# Mutational analysis of a minibinder against a spider phospholipase C

Target, phosphoinositide phospholipase C from Araneoidea (possibly a single domain): MTENEQIYRKLEKGFDLLKIYLKRKPERCTFCIKLETRQILFLKHVAGRSILESAVDLREIKEVRMGKNSKAFERWPDETRKYQNNECFHILYGNSFTLKSVSCVEEEIQFLLIIAFLFANYCYSYVVDKN

Starting design, an 86-residue minibinder: GSKYKLEIPFPSGEKVVLPIGKDFQKRKILSIKYLDDNTVEITTYDPEDDQEQINTFKLTGPDTMTVTQILDDPNQPYKLDLERIK

Predicted complex (target, then binder):
Amino acid sequence: MTENEQIYRKLEKGFDLLKIYLKRKPERCTFCIKLETRQILFLKHVAGRSILESAVDLREIKEVRMGKNSKAFERWPDETRKYQNNECFHILYGNSFTLKSVSCVEEEIQFLLIIAFLFANYCYSYVVDKN
Amino acid sequence: GSKYKLEIPFPSGEKVVLPIGKDFQKRKILSIKYLDDNTVEITTYDPEDDQEQINTFKLTGPDTMTVTQILDDPNQPYKLDLERIK
């Protein structure tokens, strides 16, 4: 099994992390990658069930940024100030000229594996026909 | 291609037509600023995210343009370099 296959298997199994929302209280989720659908999945665990909370298309990822410099983190300072900048990241994604973000805290700093995987496999140049 | 388009008239007289997606088409335009002859800034808002996004379109040559996107941090914009496809 190659090093990349081992990283993917860990990412497919997923990580527990805190998702920082803009409009609602931060919430624990499982972050995992599903290559079959080319998605990051955020899963909630409610009453013993896994429920898909949201998904991000891997092909739409533009950048991963470390730290707390996002509107979501600014919205919840009391809940997030205890975490160090190196435990925090946000993913910029979108298509065409729409840019969105999802903000996360991952205390074991395993998100560096996420960054390495994403840049090795899904960073693409962007070309737009303007006429 | 996309069935949605964004038409940008620059003060220089140049007019650029960009294909856009459904997600951009849904955004409400809050302002359009003509920063100089070759630079247009468009601020948009999506009520679902309650989030403003600033796109600054700058002509850099006869067939080239940059787009600077700001969502959260004005000191860390996301930049796109675009070239006309022939």
């Amino acid at each position: 099994m190659t090093e990349n296959e081992q990283i993917y298997r860990k990412l497919e199994k997923g990580f527990d992390l805190l998702k920082i929302y803009l409009k609602r209280k931060p919430e624990r989720c499982t972050f995992c990658i599903k290559l079959e659908t080319r998605q990051i999945l955020f899963l909630k665990h409610v009453a013993g069930r896994s429920i898909l909370e949201s998904a991000v298309d891997l092909r739409e990822i533009k950048e991963v940024r470390m730290g707390k410099n996002s509107k979501a983190f600014e919205r919840w300072p009391d809940e997030t100030r205890k975490y160090q900048n190196n435990e925090c990241f946000h993913i910029l994604y979108g298509n065409s000229f729409t840019l969105k973000s999802v903000s996360c805290v991952e205390e074991e700093i395993q998100f560096l594996l996420i960054i390495a995987f994403l840049f090795a496999n899904y960073c693409y140049s962007y070309v737009v026909d303007k006429n | 291609g996309s069935k949605y388009k964004l038409e940008i008239p620059f003060p220089s007289g140049e007019k650029v037509v960009l294909p856009i997606g459904k997600d951009f088409q849904k955004r409400k335009i809050l302002s359009i600023k003509y920063l100089d002859d070759n630079t247009v800034e468009i601020t948009t808002y999506d009520p679902e995210d309650d989030q403003e996004q600033i796109n600054t379109f700058k002509l850099t040559g006869p067939d080239t343009m940059t787009v600077t996107q700001i969502l959260d941090d004005p000191n860390q914009p996301y930049k796109l370099d675009l070239e006309r496809i022939k």

The site centers on target F97, in a loop, and the adjoining strand from T98 to S101. The binder surrounds target F97 with L18, I20, F24, F57, V67, L80 and L82, while its Q53, N55 and Q69 hydrogen-bond to the target backbone there. Binder residues 71 to 78 extend toward target K62, R65, N69 and K71.

All structures and binding changes here come from computation, not from experiment. Each variant is compared with the baseline, the best design up to that point.

## 1. L71A/P77M/Y78A

Predicted affinity is lower for L71A/P77M/Y78A. In the baseline, the binder's loop residue L71 packs on target L99, K100 and S101, P77 makes a backbone hydrogen bond to target R65, and Y78 rests on target K62. The alanines probably remove useful packing, but the variant has no reliable pose in which to check this.

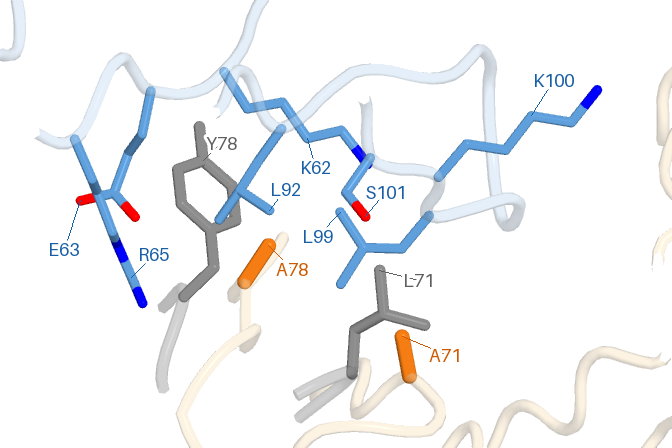
L71A and Y78A near target K62, L99 and K100, with old side chains gray, new ones orange and target residues blue. The close-ups each come from a single predicted structure, whose polar contacts are dashed; the description keeps to bonds found in a majority of the models.

## 2. F24M/V67M

F24M/V67M is expected to reduce affinity. Binder F24, in the helix, and V67, on a strand, both pack on target F97. Flexible methionines may enclose that ring less well, although the variant cannot be placed with confidence.

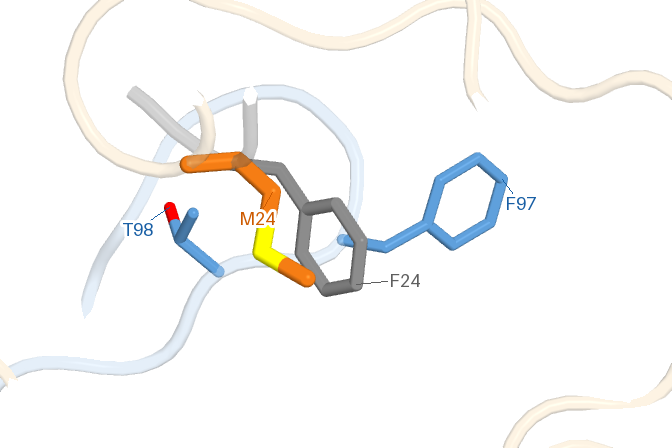
F24M beside target F97 and T98.

## 3. F24W/D72A/P77H

With F24W/D72A/P77H, predicted affinity falls. The binder's loop residue D72 hydrogen-bonds to target S101 and the backbone of target K71, which an alanine side chain cannot do. The pose is uncertain, and the effects of the mutations cannot be separated.

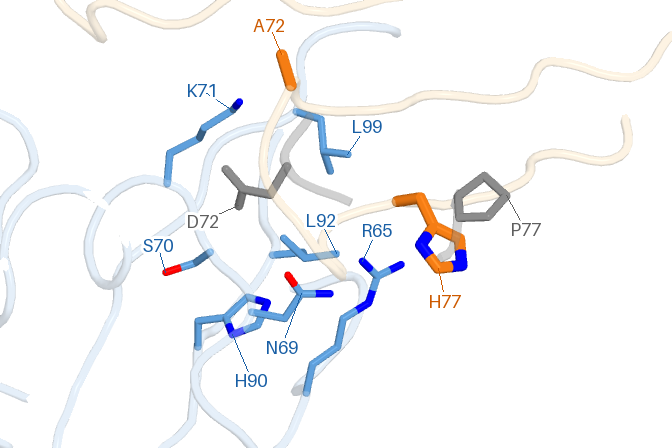
D72A and P77H near target R65, S70 and K71, with the variant laid onto the baseline pose.

## 4. D72Y

D72Y gives much higher predicted affinity and becomes the baseline. The tyrosine gives up the aspartate's hydrogen bonds but packs along target N69, S70, K71 and E74 and hydrogen-bonds to E74. Its broad ring and polar tip appear to suit this polar surface. Binder D50, Q69 and Q76 also gain hydrogen bonds, to target K71, K62 and N69 respectively.

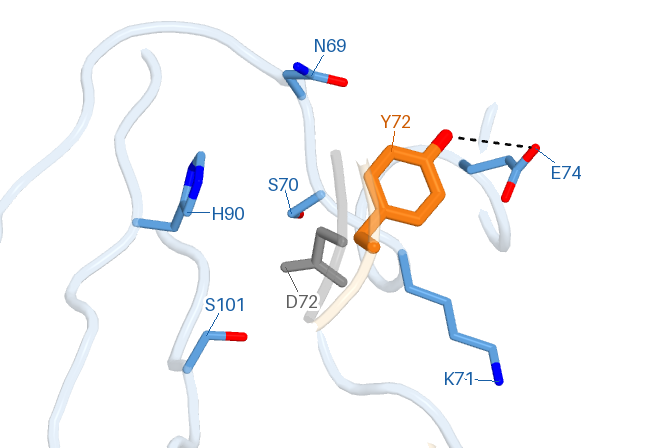
D72Y with target N69, S70, K71 and E74.

## 5. L71F

L71F lowers predicted affinity. The phenylalanine still packs on target L99 and K100 but no longer on S101. Despite some new packing elsewhere, hydrogen bonds from binder Q69 to target K62 and binder Y72 to target E74 disappear, suggesting that the larger ring unsettles its neighbors.

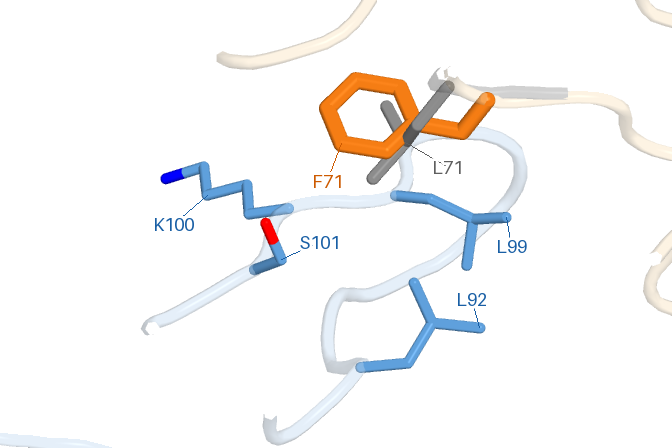
L71F near target L99, K100 and S101.

## 6. F24W/R84K

Predicted affinity is lower for F24W/R84K. Binder W24 keeps the phenylalanine's packing on target F97 and its backbone hydrogen bond to target T98, and neither arginine nor lysine at binder position 84 touches the target consistently. The contacts do not explain the decline.

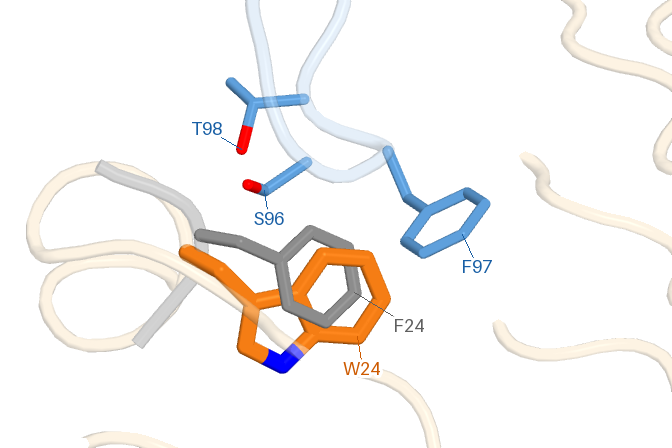
F24W beside target S96, F97 and T98.

## 7. L71V

L71V is expected to reduce affinity. The shorter valine reaches target L99 but loses target K100 and S101. Together with L71F, this suggests that leucine has the best size and shape of those tested at this position.

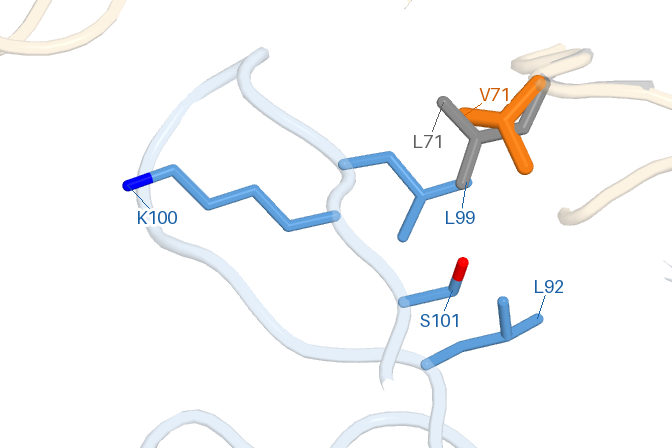
L71V near target L99, K100 and S101.

## 8. P47M/D50M/D81M

Predicted affinity drops sharply with P47M/D50M/D81M. In the baseline, binder P47 and D50 contact target K23, D50 also makes a backbone hydrogen bond to target K71, and binder D81 only grazes the target. Losing a rigid proline and a negative charge near these lysines may be costly, but no dependable pose emerges.

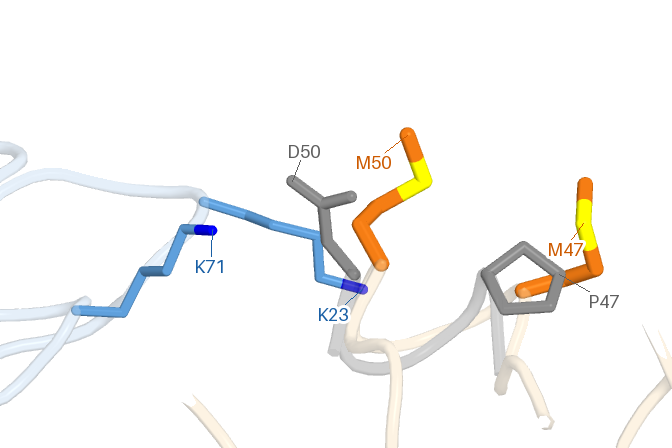
P47M and D50M near target K23 and K71.

## 9. Y78H

Y78H leaves predicted affinity essentially unchanged and is not carried forward. Like tyrosine, histidine on this binder strand packs on target K62 and E63. It adds a hydrogen bond to E63, perhaps offset by the loss of the one between binder Q69 and target K62.

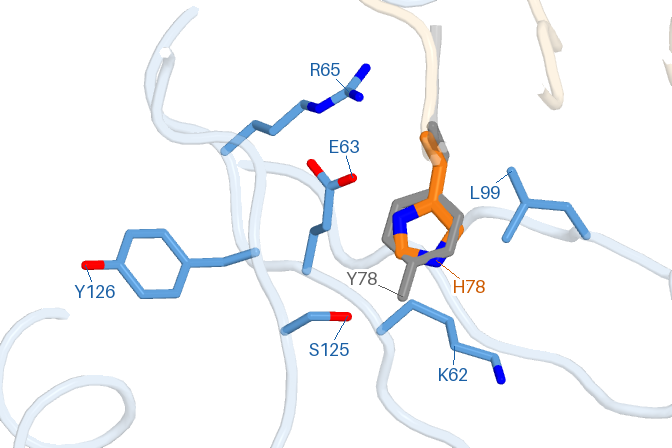
Y78H with target K62, E63 and R65.

## 10. Q69M/L80E

Q69M/L80E is expected to enhance affinity and becomes the baseline. Binder M69 trades the glutamine's hydrogen bonds to target K62 and the F97 backbone for packing on target F97, while still touching target L99. On the neighboring binder strand, E80 gives up the leucine's contact with F97 and forms a salt bridge with K62. The mutations look complementary, one covering the hydrophobic patch and the other engaging the lysine, but neither is tested alone.

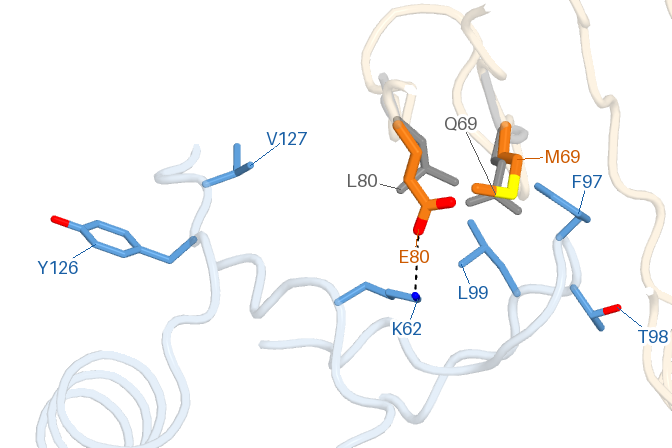
Q69M and L80E with target K62, F97 and L99.

## 11. N55Y/Y78F

For N55Y/Y78F, predicted affinity is much lower. Binder F78 keeps the packing on target K62 and E63, and Y55 retains a hydrogen bond to the target F97 backbone while adding packing there. However, binder Q53 loses its bond to that backbone and its contact with target T98, and binder M69 leaves F97. Crowding by the new ring at position 55 is a plausible cause.

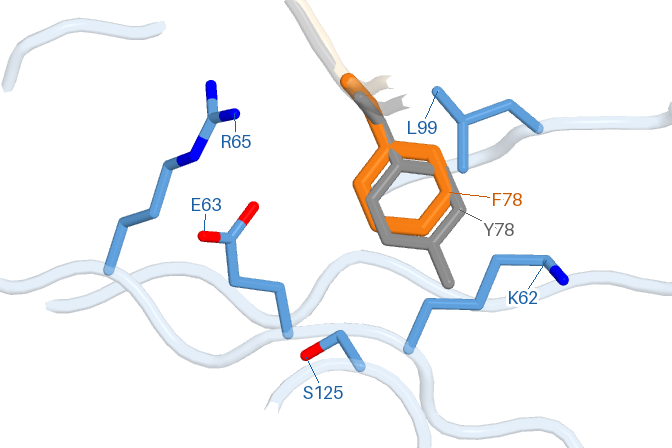
Y78F near target K62, E63 and L99.

## 12. M69A/E80G

M69A/E80G is expected to reduce affinity greatly. Binder A69 loses target F97 and scarcely reaches target L99, while G80 cannot form the salt bridge to target K62. Binder N55 also loses its hydrogen bond to the F97 backbone. The result supports the joint value of the methionine and glutamate, though glycine may also destabilize the strand.

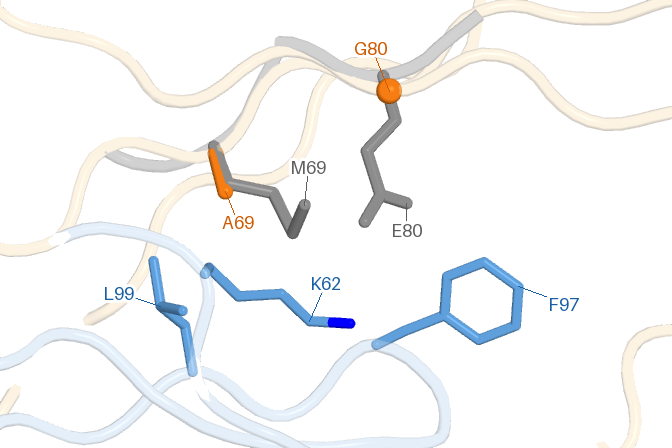
M69A and E80G near target K62, F97 and L99.

## 13. D23S/F24N

Predicted affinity decreases with D23S/F24N. In the binder helix, S23 loses the aspartate's packing on target T98 and salt bridge to target K100. N24 hydrogen-bonds to T98 but no longer packs on target F97. Binder D46 and D49 take up salt bridges with K100, apparently without making up for the lost contacts.

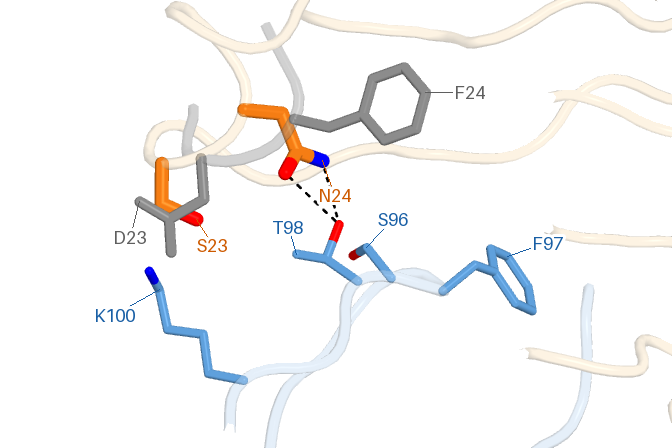
D23S and F24N near target F97, T98 and K100.

## 14. P9T/L18H/Y78I

P9T/L18H/Y78I has higher predicted affinity and becomes the baseline. Binder position 9 makes no steady contact before or after, and H18 packs on target F97 as leucine did. Binder I78 keeps target K62 and E63 and adds target L92 and L99, a hydrophobic match that may contribute, although it is not isolated.

Elsewhere, binder L6 gains target F97, R27 hydrogen-bonds to the target L99 backbone, and D46 pairs with target K100 as D23 lets go. Binder F24 and P77 lose their backbone hydrogen bonds.

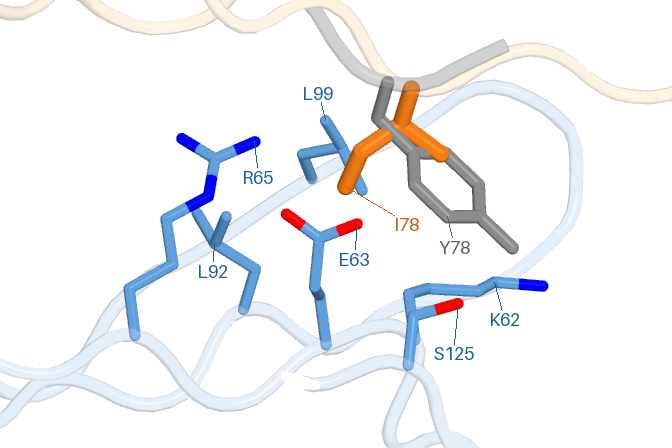
Y78I with target K62, E63, L92 and L99.

## 15. D23R/Y72R/E80Q

D23R/Y72R/E80Q is expected to reduce affinity. Binder R23 stays on target T98 and gains a salt bridge to target E60. Binder R72 pairs with target E74 and hydrogen-bonds to target N69, but of the tyrosine's packing it keeps only target S70. Neutral Q80 loses the salt bridge to target K62. The new charge pairs seem insufficient to replace what is lost.

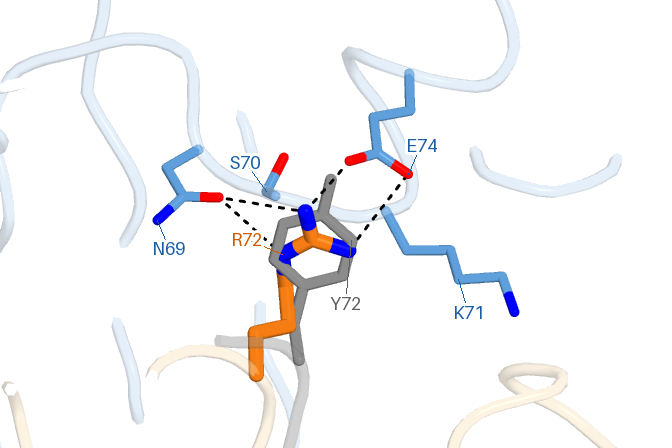
Y72R with target N69, S70, K71 and E74.

## 16. Q51L/L71V/Y72D

Predicted affinity is far lower for Q51L/L71V/Y72D. Binder L51 largely loses the glutamine's packing on target K71, V71 exchanges target K100 for L92, and D72 touches only target S70. The salt bridges from binder D46 and D49 to target K100 also vanish. The direction agrees with the single mutations at binder positions 71 and 72, which favor leucine and tyrosine.

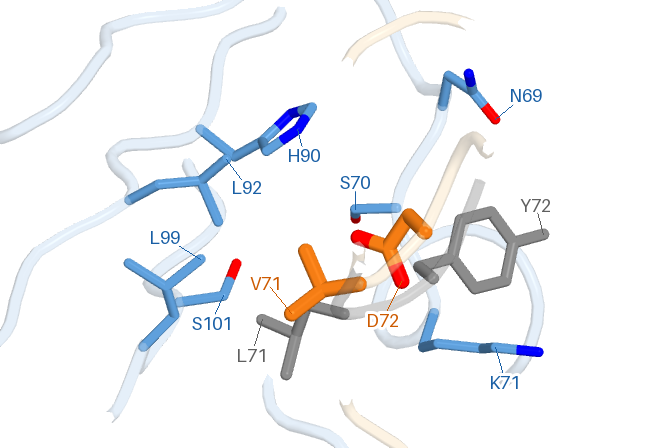
L71V and Y72D near target S70, K71, L92 and L99.

## 17. F24R/F57I/P77E

F24R/F57I/P77E brings a large fall in predicted affinity, and the pose shifts. Binder F24, already marginal at the interface, becomes an arginine with no steady contact. Binder I57 barely reaches target F97, on which the phenylalanine packed, and binder L6 loses F97 too. Although E77 gains a backbone hydrogen bond to target R65, removing the aromatic rings probably weakens the pocket around F97.

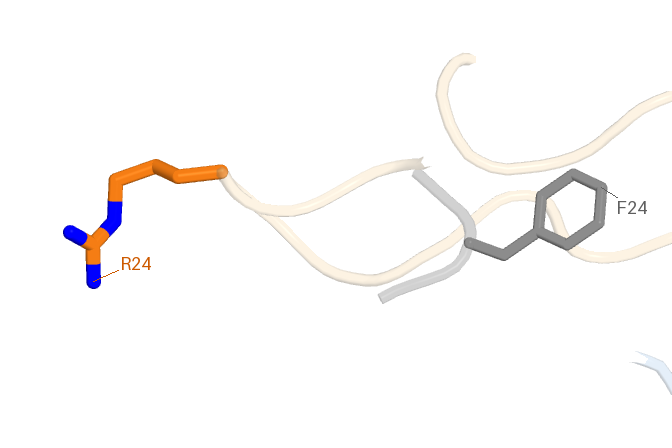
F24R, with the old binder laid onto the new pose and no target residue close enough to draw.

## 18. H18I/I78R

H18I/I78R is expected to reduce affinity substantially. Binder I18 still packs on target F97. Binder R78 gains a salt bridge to target E63 and a hydrogen bond to the target K62 backbone, but loses target L92. Binder L6 leaves F97, and D46 and D49 release target K100. A charged group may fit poorly beside the target's leucines, though either mutation could be responsible.

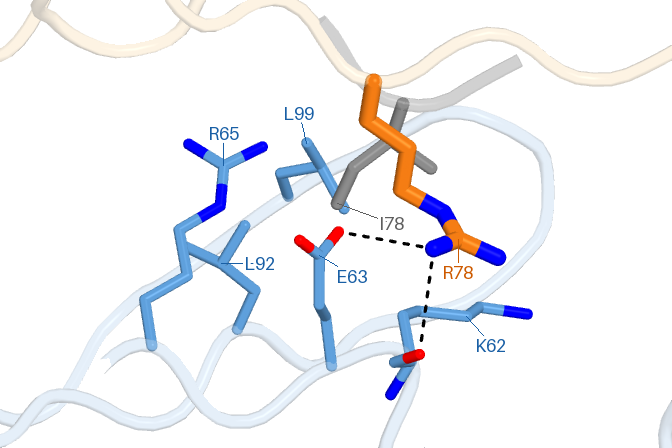
I78R with target K62, E63, L92 and L99.

## 19. R27K/Q53M

With R27K/Q53M, predicted affinity is much lower. In a binder loop, K27 loses the arginine's hydrogen bond to the target L99 backbone and most of its contact with target T98. Binder M53 preserves packing on T98 and L99 but cannot reproduce the glutamine's hydrogen bonds to the target F97 and L99 backbone. Binder D23 also replaces D46 and D49 at target K100. Leaving the backbone's polar groups unpaired is a likely cost.

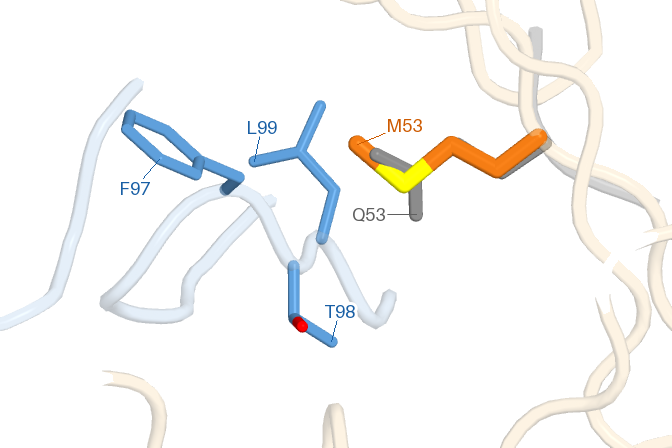
Q53M beside target F97, T98 and L99.

## Final design and target preferences

The best design is variant 14, which carries P9T/L18H/Q69M/D72Y/Y78I/L80E. It has a confidently modelled interface and much higher predicted affinity than the starting design.

Final sequence: GSKYKLEITFPSGEKVVHPIGKDFQKRKILSIKYLDDNTVEITTYDPEDDQEQINTFKLTGPDTMTVTMILYDPNQPIKEDLERIK

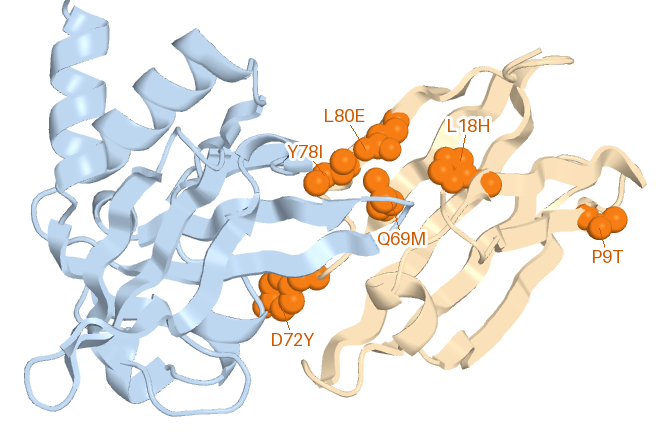
The final complex, with the target pale blue, the binder pale orange and side chains that differ from the start as orange spheres.

The predictions favor a largely hydrophobic pocket for target F97, lined by binder L6, H18, F57, V67, M69 and L82, with polar Q53, N55 and R27 bonding to the target backbone at F97 and L99. Beside target L99, they favor leucine at binder position 71 and isoleucine at 78. Tyrosine at binder position 72, spanning target N69 to E74, is the clearest single gain. Around the rim, acidic binder residues meet the target's positive charges: E80 with K62, D46 and D49 with K100, and D50 with R75.

The predictions disfavor phenylalanine or valine at binder position 71 and aspartate at 72. Combined mutations also argue, less specifically, against replacing binder F24, shrinking F57 or M69, enlarging N55, removing the amide of Q53 or the charge of E80, and giving up packing at 72 or 78 for a salt bridge.